How does a small protein hold on to a surface that is mostly hydrophobic, but interrupted by polar and charged groups? This site on riboflavin synthase combines a helix bearing methionine, tyrosine, alanine, leucine and arginine with neighboring loops of mixed character. A binder has to fit the nonpolar parts while compensating any polar group it takes out of water.

The target sequence: MFTGIVTDIGRVESVTPLDQGVRLRVETAYDPATIAIGASISHAGVCLTVTALPEDGSNARWFEVEAWEEALRLTTASTWQKGTRLNLERALKIGDELGGHIVSGHVDGQAQIIERKEEGEAVRFRLRAPVEFARFIAPKGSVALDGTSLTVNEVDGEIFDVLLIHHSLQVTTWGERQAGDQVNLEIDTMARYAARLAEFPRG

The starting design, a 71-residue minibinder: VDFLFDDFPPDDRRRAEDALAEFLRGLASGKGSPEEDAERFLADLREFASDEQLLFPRLFLERLIEYLRRQ

All structures and binding outcomes here are computed from a model's assessment of the interface, and none is measured. Each candidate makes one or more swaps in the working design, meaning the best binder so far, and is compared with it.

The first candidate combines D6L, L59K, F60H and Y67L. The binder's Asp6 sits in a loop and only grazes target His106. On the binder's third helix, Leu59 rests against target Leu98, Phe60 against target Met190 and Tyr193, and Tyr67 against target Met190, Ala191 and Ala194. The complex with this variant is predicted to be far less tight than with the starting design, and the swaps are dropped. The model cannot place the variant reliably, so there are no new contacts to read. Putting lysine and histidine where nonpolar side chains meet the target is a plausible cost, though no single swap can be blamed.

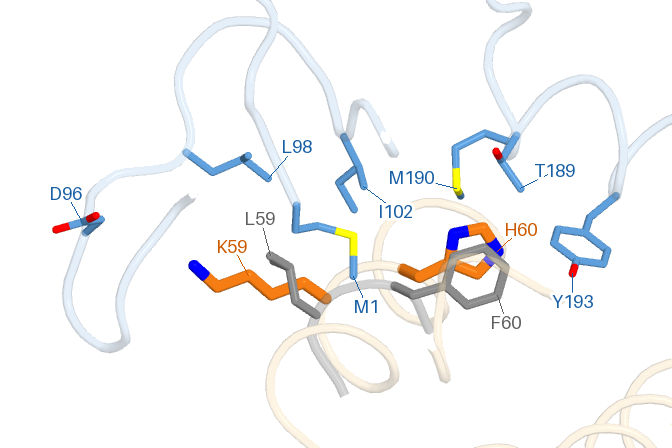
F60H and L59K near target Leu98, Ile102, Met190 and Tyr193, with old side chains in gray, new ones in orange and target residues in blue. Dashes in these pictures mark polar contacts in a single prediction; only those that persist from model to model count as bonds in the text.

Next, Y67W alone enlarges the binder ring that lies against target Met190, Ala191 and Ala194. Per the model, Y67W probably impairs recognition of the target, so tyrosine stays. Tryptophan keeps Met190 and Ala194 but loses Ala191. Binder Leu64 also parts from target Tyr193, and binder Leu68 from target Ala194, suggesting that the larger ring disturbs its neighbors' fit.

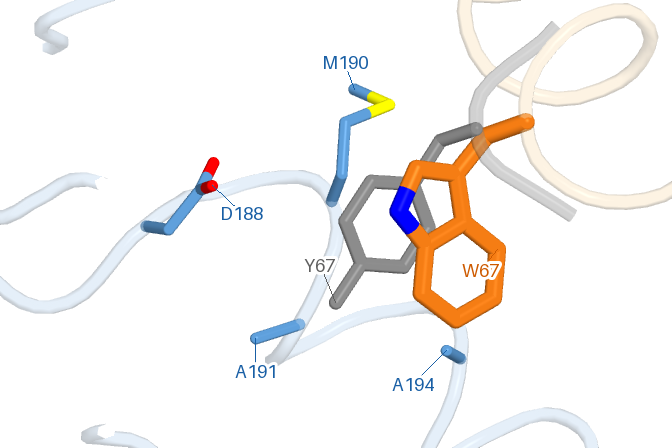
Y67W beside target Asp188, Met190, Ala191 and Ala194.

D2E and A21R come together. The binder's loop residue Asp2 lies against target Tyr193 and hydrogen bonds to it, while Ala21, on the binder's first helix, just brushes target Arg196 and Phe200. So, this variant versus the working design: they are predicted to bind about the same, and neither swap is kept. Binder Glu2 has no lasting target contact, and binder Arg21 reaches Phe200 but brings its positive charge near Arg196. The gain and the costs may cancel, or each may simply be small.

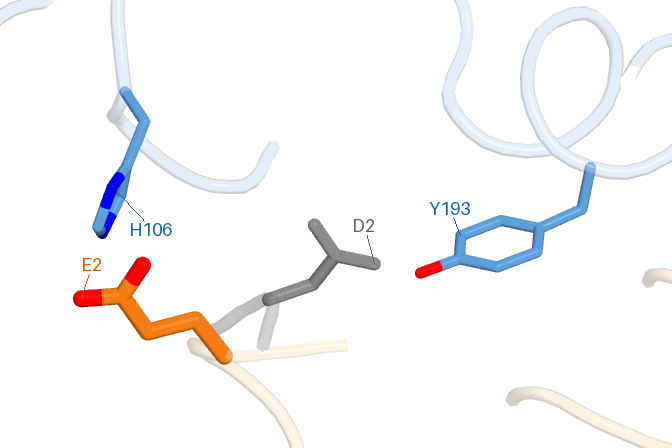
D2E with target His106 and Tyr193.

Another candidate carries L24M, A28F, L59A and L68P. On the binder's first helix, Leu24 touches target Arg196, Leu197 and Phe200, and Ala28 touches the latter pair. On its third helix, Leu59 meets target Leu98, and Leu68 meets target Ala194 and Leu197. With these swaps, predicted binding weakens sharply, and the starting design stands. No dependable bound arrangement emerges. Proline lacks the backbone NH that a helix uses for hydrogen bonding, and phenylalanine needs much more room than alanine, so either could contribute.

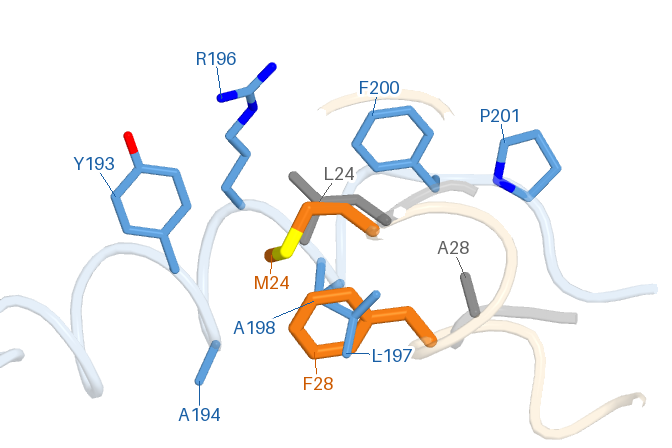
L24M and A28F, overlaid on the earlier design's pose, near target Arg196, Leu197 and Phe200.

D6E and A21D alter two binder residues at the margin, where Asp6 scarcely reaches target His106 and Ala21 skims target Arg196 and Phe200. The modelled complex is tighter than with the starting design, and this variant becomes the working design. Binder Glu6, one carbon longer than aspartate, hydrogen bonds to His106. Binder Asp21 touches Phe200 and forms a salt bridge, a close pairing of opposite charges, with Arg196. Better polar matching probably explains the gain, but the credit belongs to the pair.

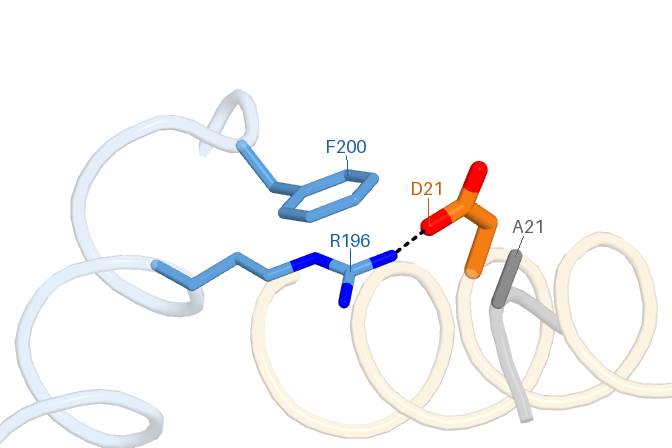
A21D beside target Arg196 and Phe200.

L64F changes a residue on the binder's third helix that sits against target Met190 and Tyr193. Per the model, L64F probably enhances recognition of the target by a large margin, and it is carried forward. Phenylalanine keeps both partners and adds target Ala194, which binder Leu68 gives up. Binder Leu59 also gains target Ile102. Alanine's short side chain can leave a hollow on a helix face, and the broad ring likely fills that space better than leucine does.

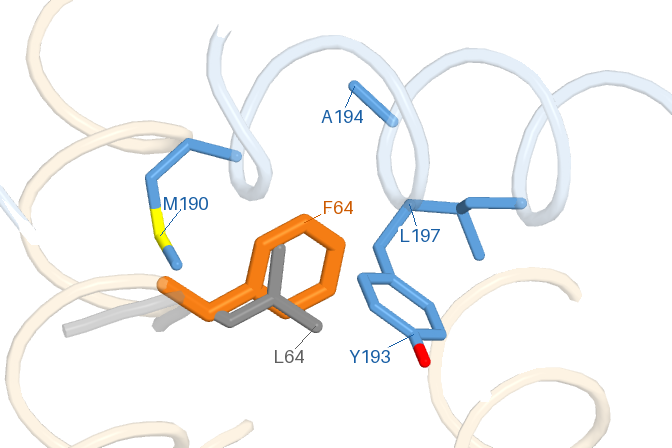
L64F among target Met190, Tyr193, Ala194 and Leu197.

F56Y and R63F lie on the same binder helix. Phe56 currently touches target Met1, while Arg63 lies along target Leu98, Ile102 and Met190 and hydrogen bonds to the Leu98 backbone. So, the double variant versus the working design: computed binding is about equal, and the working design stays. Binder Tyr56 keeps its packing and hydrogen bonds to the backbone of target Met1 and Leu92, while binder Phe63 retains Ile102 and Met190 but loses Leu98. Nearby packing shifts in both directions. New hydrogen bonds often just replace bonds to water, which may be why they bring no net gain here.

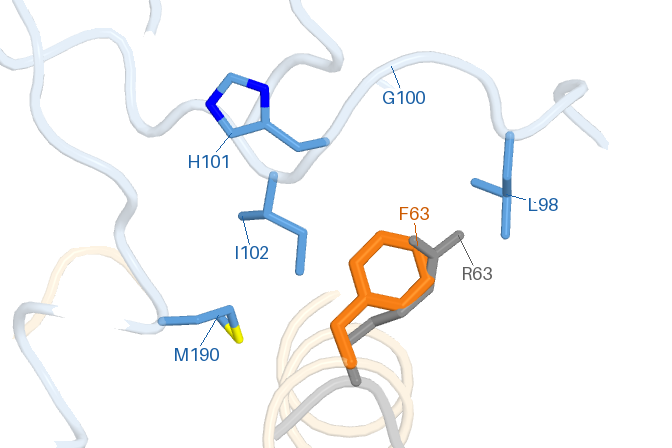
R63F near target Leu98, Ile102 and Met190.

R63Y changes only that binder arginine, with its packing and its bond to the backbone of target Leu98. With R63Y, predicted binding holds steady, and the swap is not adopted. Tyrosine touches target Leu98 and Ile102 without the hydrogen bond. Binder Leu59 loses those same partners, while binder Tyr67 regains target Ala194. The arginine's charge and hydrogen bond therefore appear dispensable.

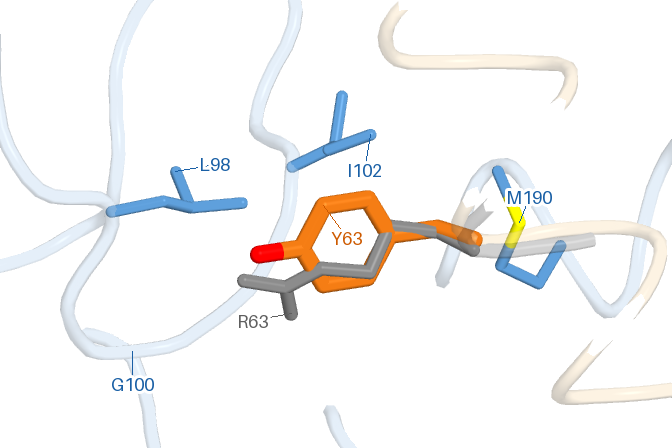
R63Y with target Leu98, Gly100, Ile102 and Met190.

The next candidate pairs F3S with L24E. The binder's loop residue Phe3 nestles among target Met1, Ile102, Ser104 and Thr189, and its Leu24 lies against target Arg196, Leu197 and Phe200. This complex is predicted to be much less tight than the working design's, and both swaps are discarded. Binder Ser3 has no stable hold on the target. Binder Glu24 keeps Leu197 and hydrogen bonds to target Tyr193, but leaves Arg196 and Phe200, and the polar links made by binder Glu6 and Asp21 disappear. Removing a well-seated ring and pressing a charge against nonpolar surface are both likely costs, in unknown proportion.

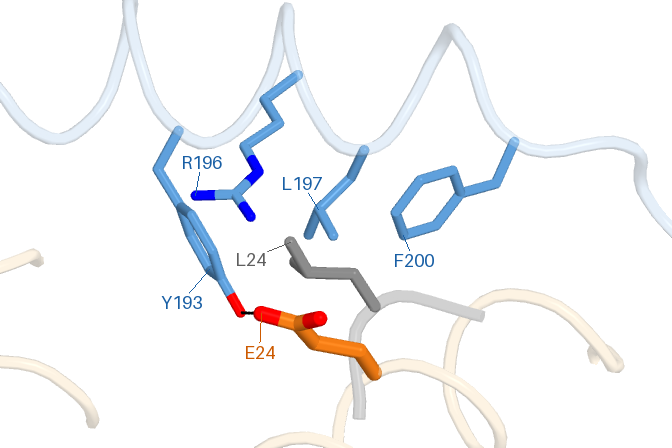
L24E beside target Tyr193, Arg196, Leu197 and Phe200.

L20H, R63Q, Y67M and L68K follow as a group. Leu20, on the binder's first helix, touches target Tyr193, and binder Arg63 spans target Leu98, Ile102 and Met190. Binder Tyr67 and Leu68 meet target Met190 and Leu197, respectively. Per the model, the group probably impairs recognition severely, and it is set aside. In the binder, His20 adds a hydrogen bond to target Tyr193, and Gln63 and Met67 keep their predecessors' packing partners, but Lys68 makes no persistent contact. Binder Phe64 also loses target Ala194, and binder Leu59 loses its packing. Trading a nonpolar contact for a charge at position 68 is a reasonable suspect, though it is not tested alone.

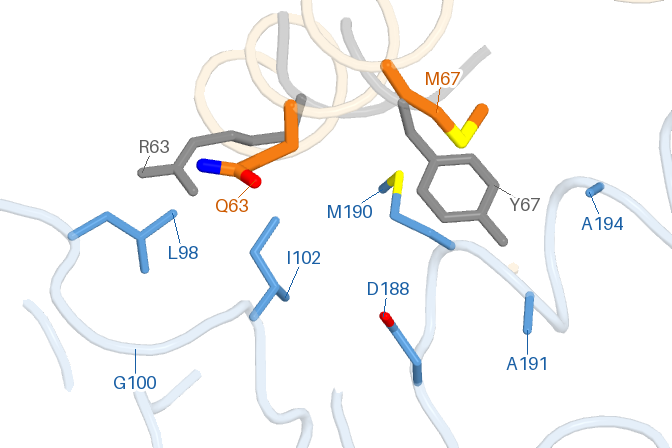
R63Q and Y67M near target Leu98, Ile102, Met190 and Ala194.

D21E lengthens the binder acid that pairs with target Arg196 and touches target Phe200. So, the D21E variant versus the working design: they are expected to bind about equally, and aspartate stays. Glutamate keeps Phe200 but loses the salt bridge. That bridge may therefore be worth little by itself, a reason not to assign it the earlier gain from D6E and A21D.

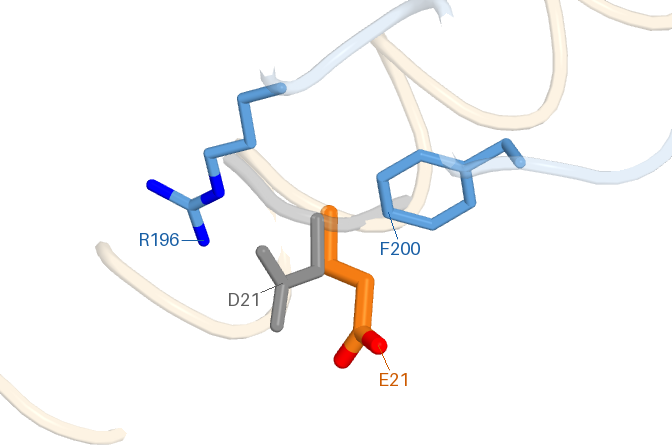
D21E with target Arg196 and Phe200.

R63H returns to the binder arginine that lies across target Leu98, Ile102 and Met190. With R63H, modelled binding is essentially unchanged, so the working design keeps arginine. Histidine preserves those packing partners without the backbone hydrogen bond. As with tyrosine, covering some of this patch seems to be enough.

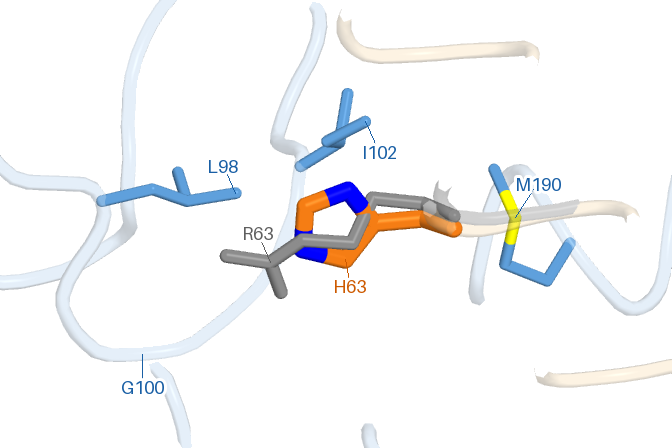
R63H beside target Leu98, Gly100, Ile102 and Met190.

V1L, L20Y, L27F and F56S are tried together. The binder's loop residue Val1 has no regular target partner, while its Leu20, Leu27 and Phe56 touch target Tyr193, Leu197 and Met1, respectively. The computed complex is far less tight than the working design's, and none of the swaps is kept. The variant's placement is too uncertain to interpret. Bulky rings might crowd the binder's first helix, and serine removes an aromatic surface from its third, but these remain guesses.

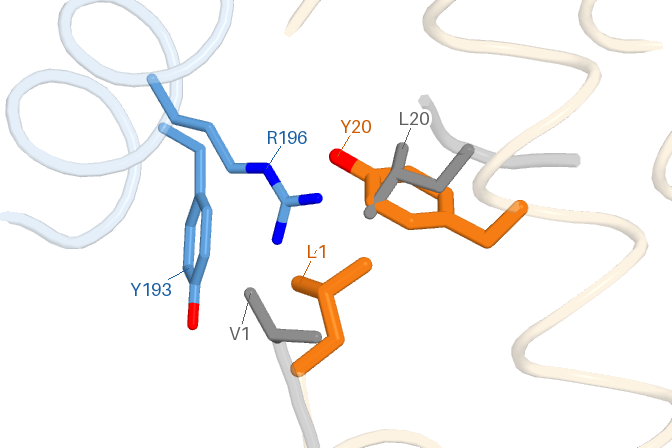
V1L and L20Y with target Tyr193 and Arg196.

Another candidate combines L20M, S29A, L55A and R63H. On the binder's first helix, Leu20 touches target Tyr193, and Ser29 grazes target Pro201 and Gly203. On its third, Leu55 meets target Ile94, and Arg63 covers target Leu98, Ile102 and Met190. Per the model, this set probably enhances recognition of the target, and all four swaps are carried forward. Each new side chain keeps its predecessor's neighbors, while binder Phe56 gains target Leu92 and binder Leu59 loses target Leu98. These contacts do not explain the improvement. Since R63H alone is neutral, the gain presumably involves the other swaps or the combination.

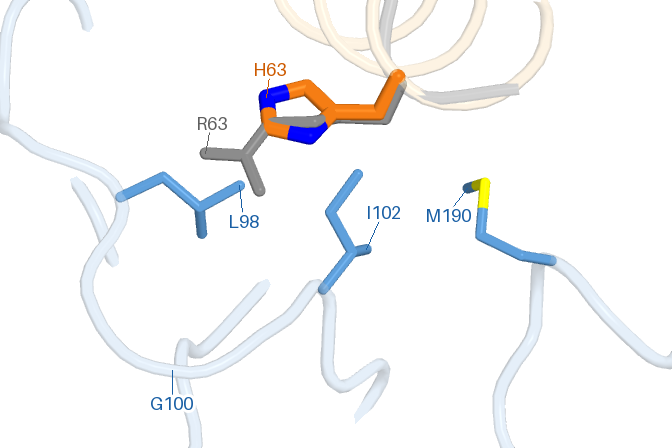
R63H among target Leu98, Gly100, Ile102 and Met190.

D2L, F3Q, R25V and H63V come next. Binder Asp2 now bonds to both Tyr193 and Arg196 of the target, and binder Phe3 sits among target Met1, Ile102, Ser104 and Thr189. The binder's Arg25 touches target Phe200, and its His63 covers target Leu98, Ile102 and Met190. So, this variant versus the working design: the variant is predicted to bind more weakly, and is dropped. In the binder, Leu2 touches target Tyr193 without polar bonds, Gln3 reaches only target Ser104 and His106, Val25 keeps target Phe200, and Val63 loses target Leu98. A looser grip by the loop is a plausible cause, though not an isolated one.

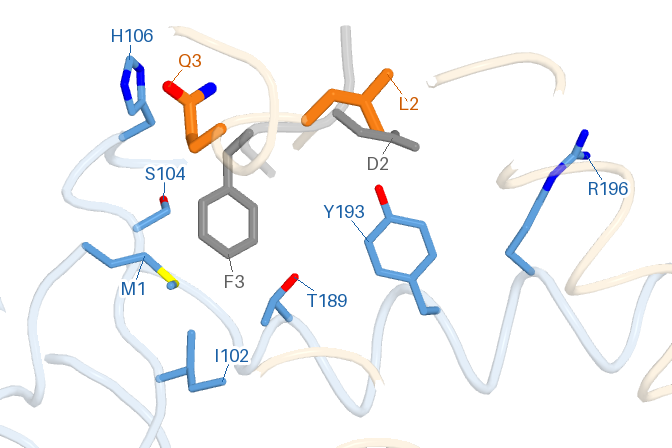
F3Q and D2L near target Met1, Ile102, Ser104, His106, Tyr193 and Arg196.

The best design overall carries D6E, L20M, A21D, S29A, L55A, R63H and L64F. Its interface is modelled with confidence, and its predicted binding is far better than the start's.

Its sequence: VDFLFEDFPPDDRRRAEDAMDEFLRGLAAGKGSPEEDAERFLADLREFASDEQLAFPRLFLEHFIEYLRRQ

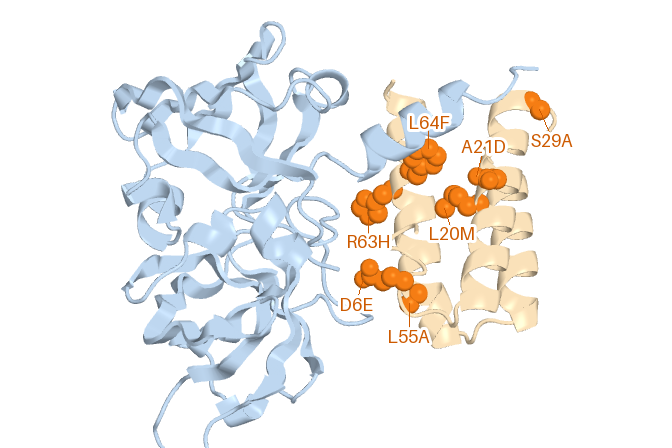
The whole final complex, with the target in pale blue, the binder in pale orange and side chains that differ from the start as orange spheres.

The predictions favor close nonpolar packing along the target's Met190, Tyr193, Ala194, Leu197 and Phe200. The clearest evidence is for phenylalanine at binder position 64, joined on this surface by the binder's Phe60, Tyr67, Leu68, Leu24 and Met20. Binder Phe3 and Phe56 cover the patch around target Met1, and every candidate that removes a ring from either position fares worse, always alongside other swaps. At the margin, acids at binder positions 6 and 21 are favored as a pair, facing target His106 and Arg196, while position 63 accepts arginine, tyrosine or histidine. The predictions argue against tryptophan at binder position 67 and, less certainly because the swaps come in groups, against charges at positions 24, 59 and 68 or proline in the third helix.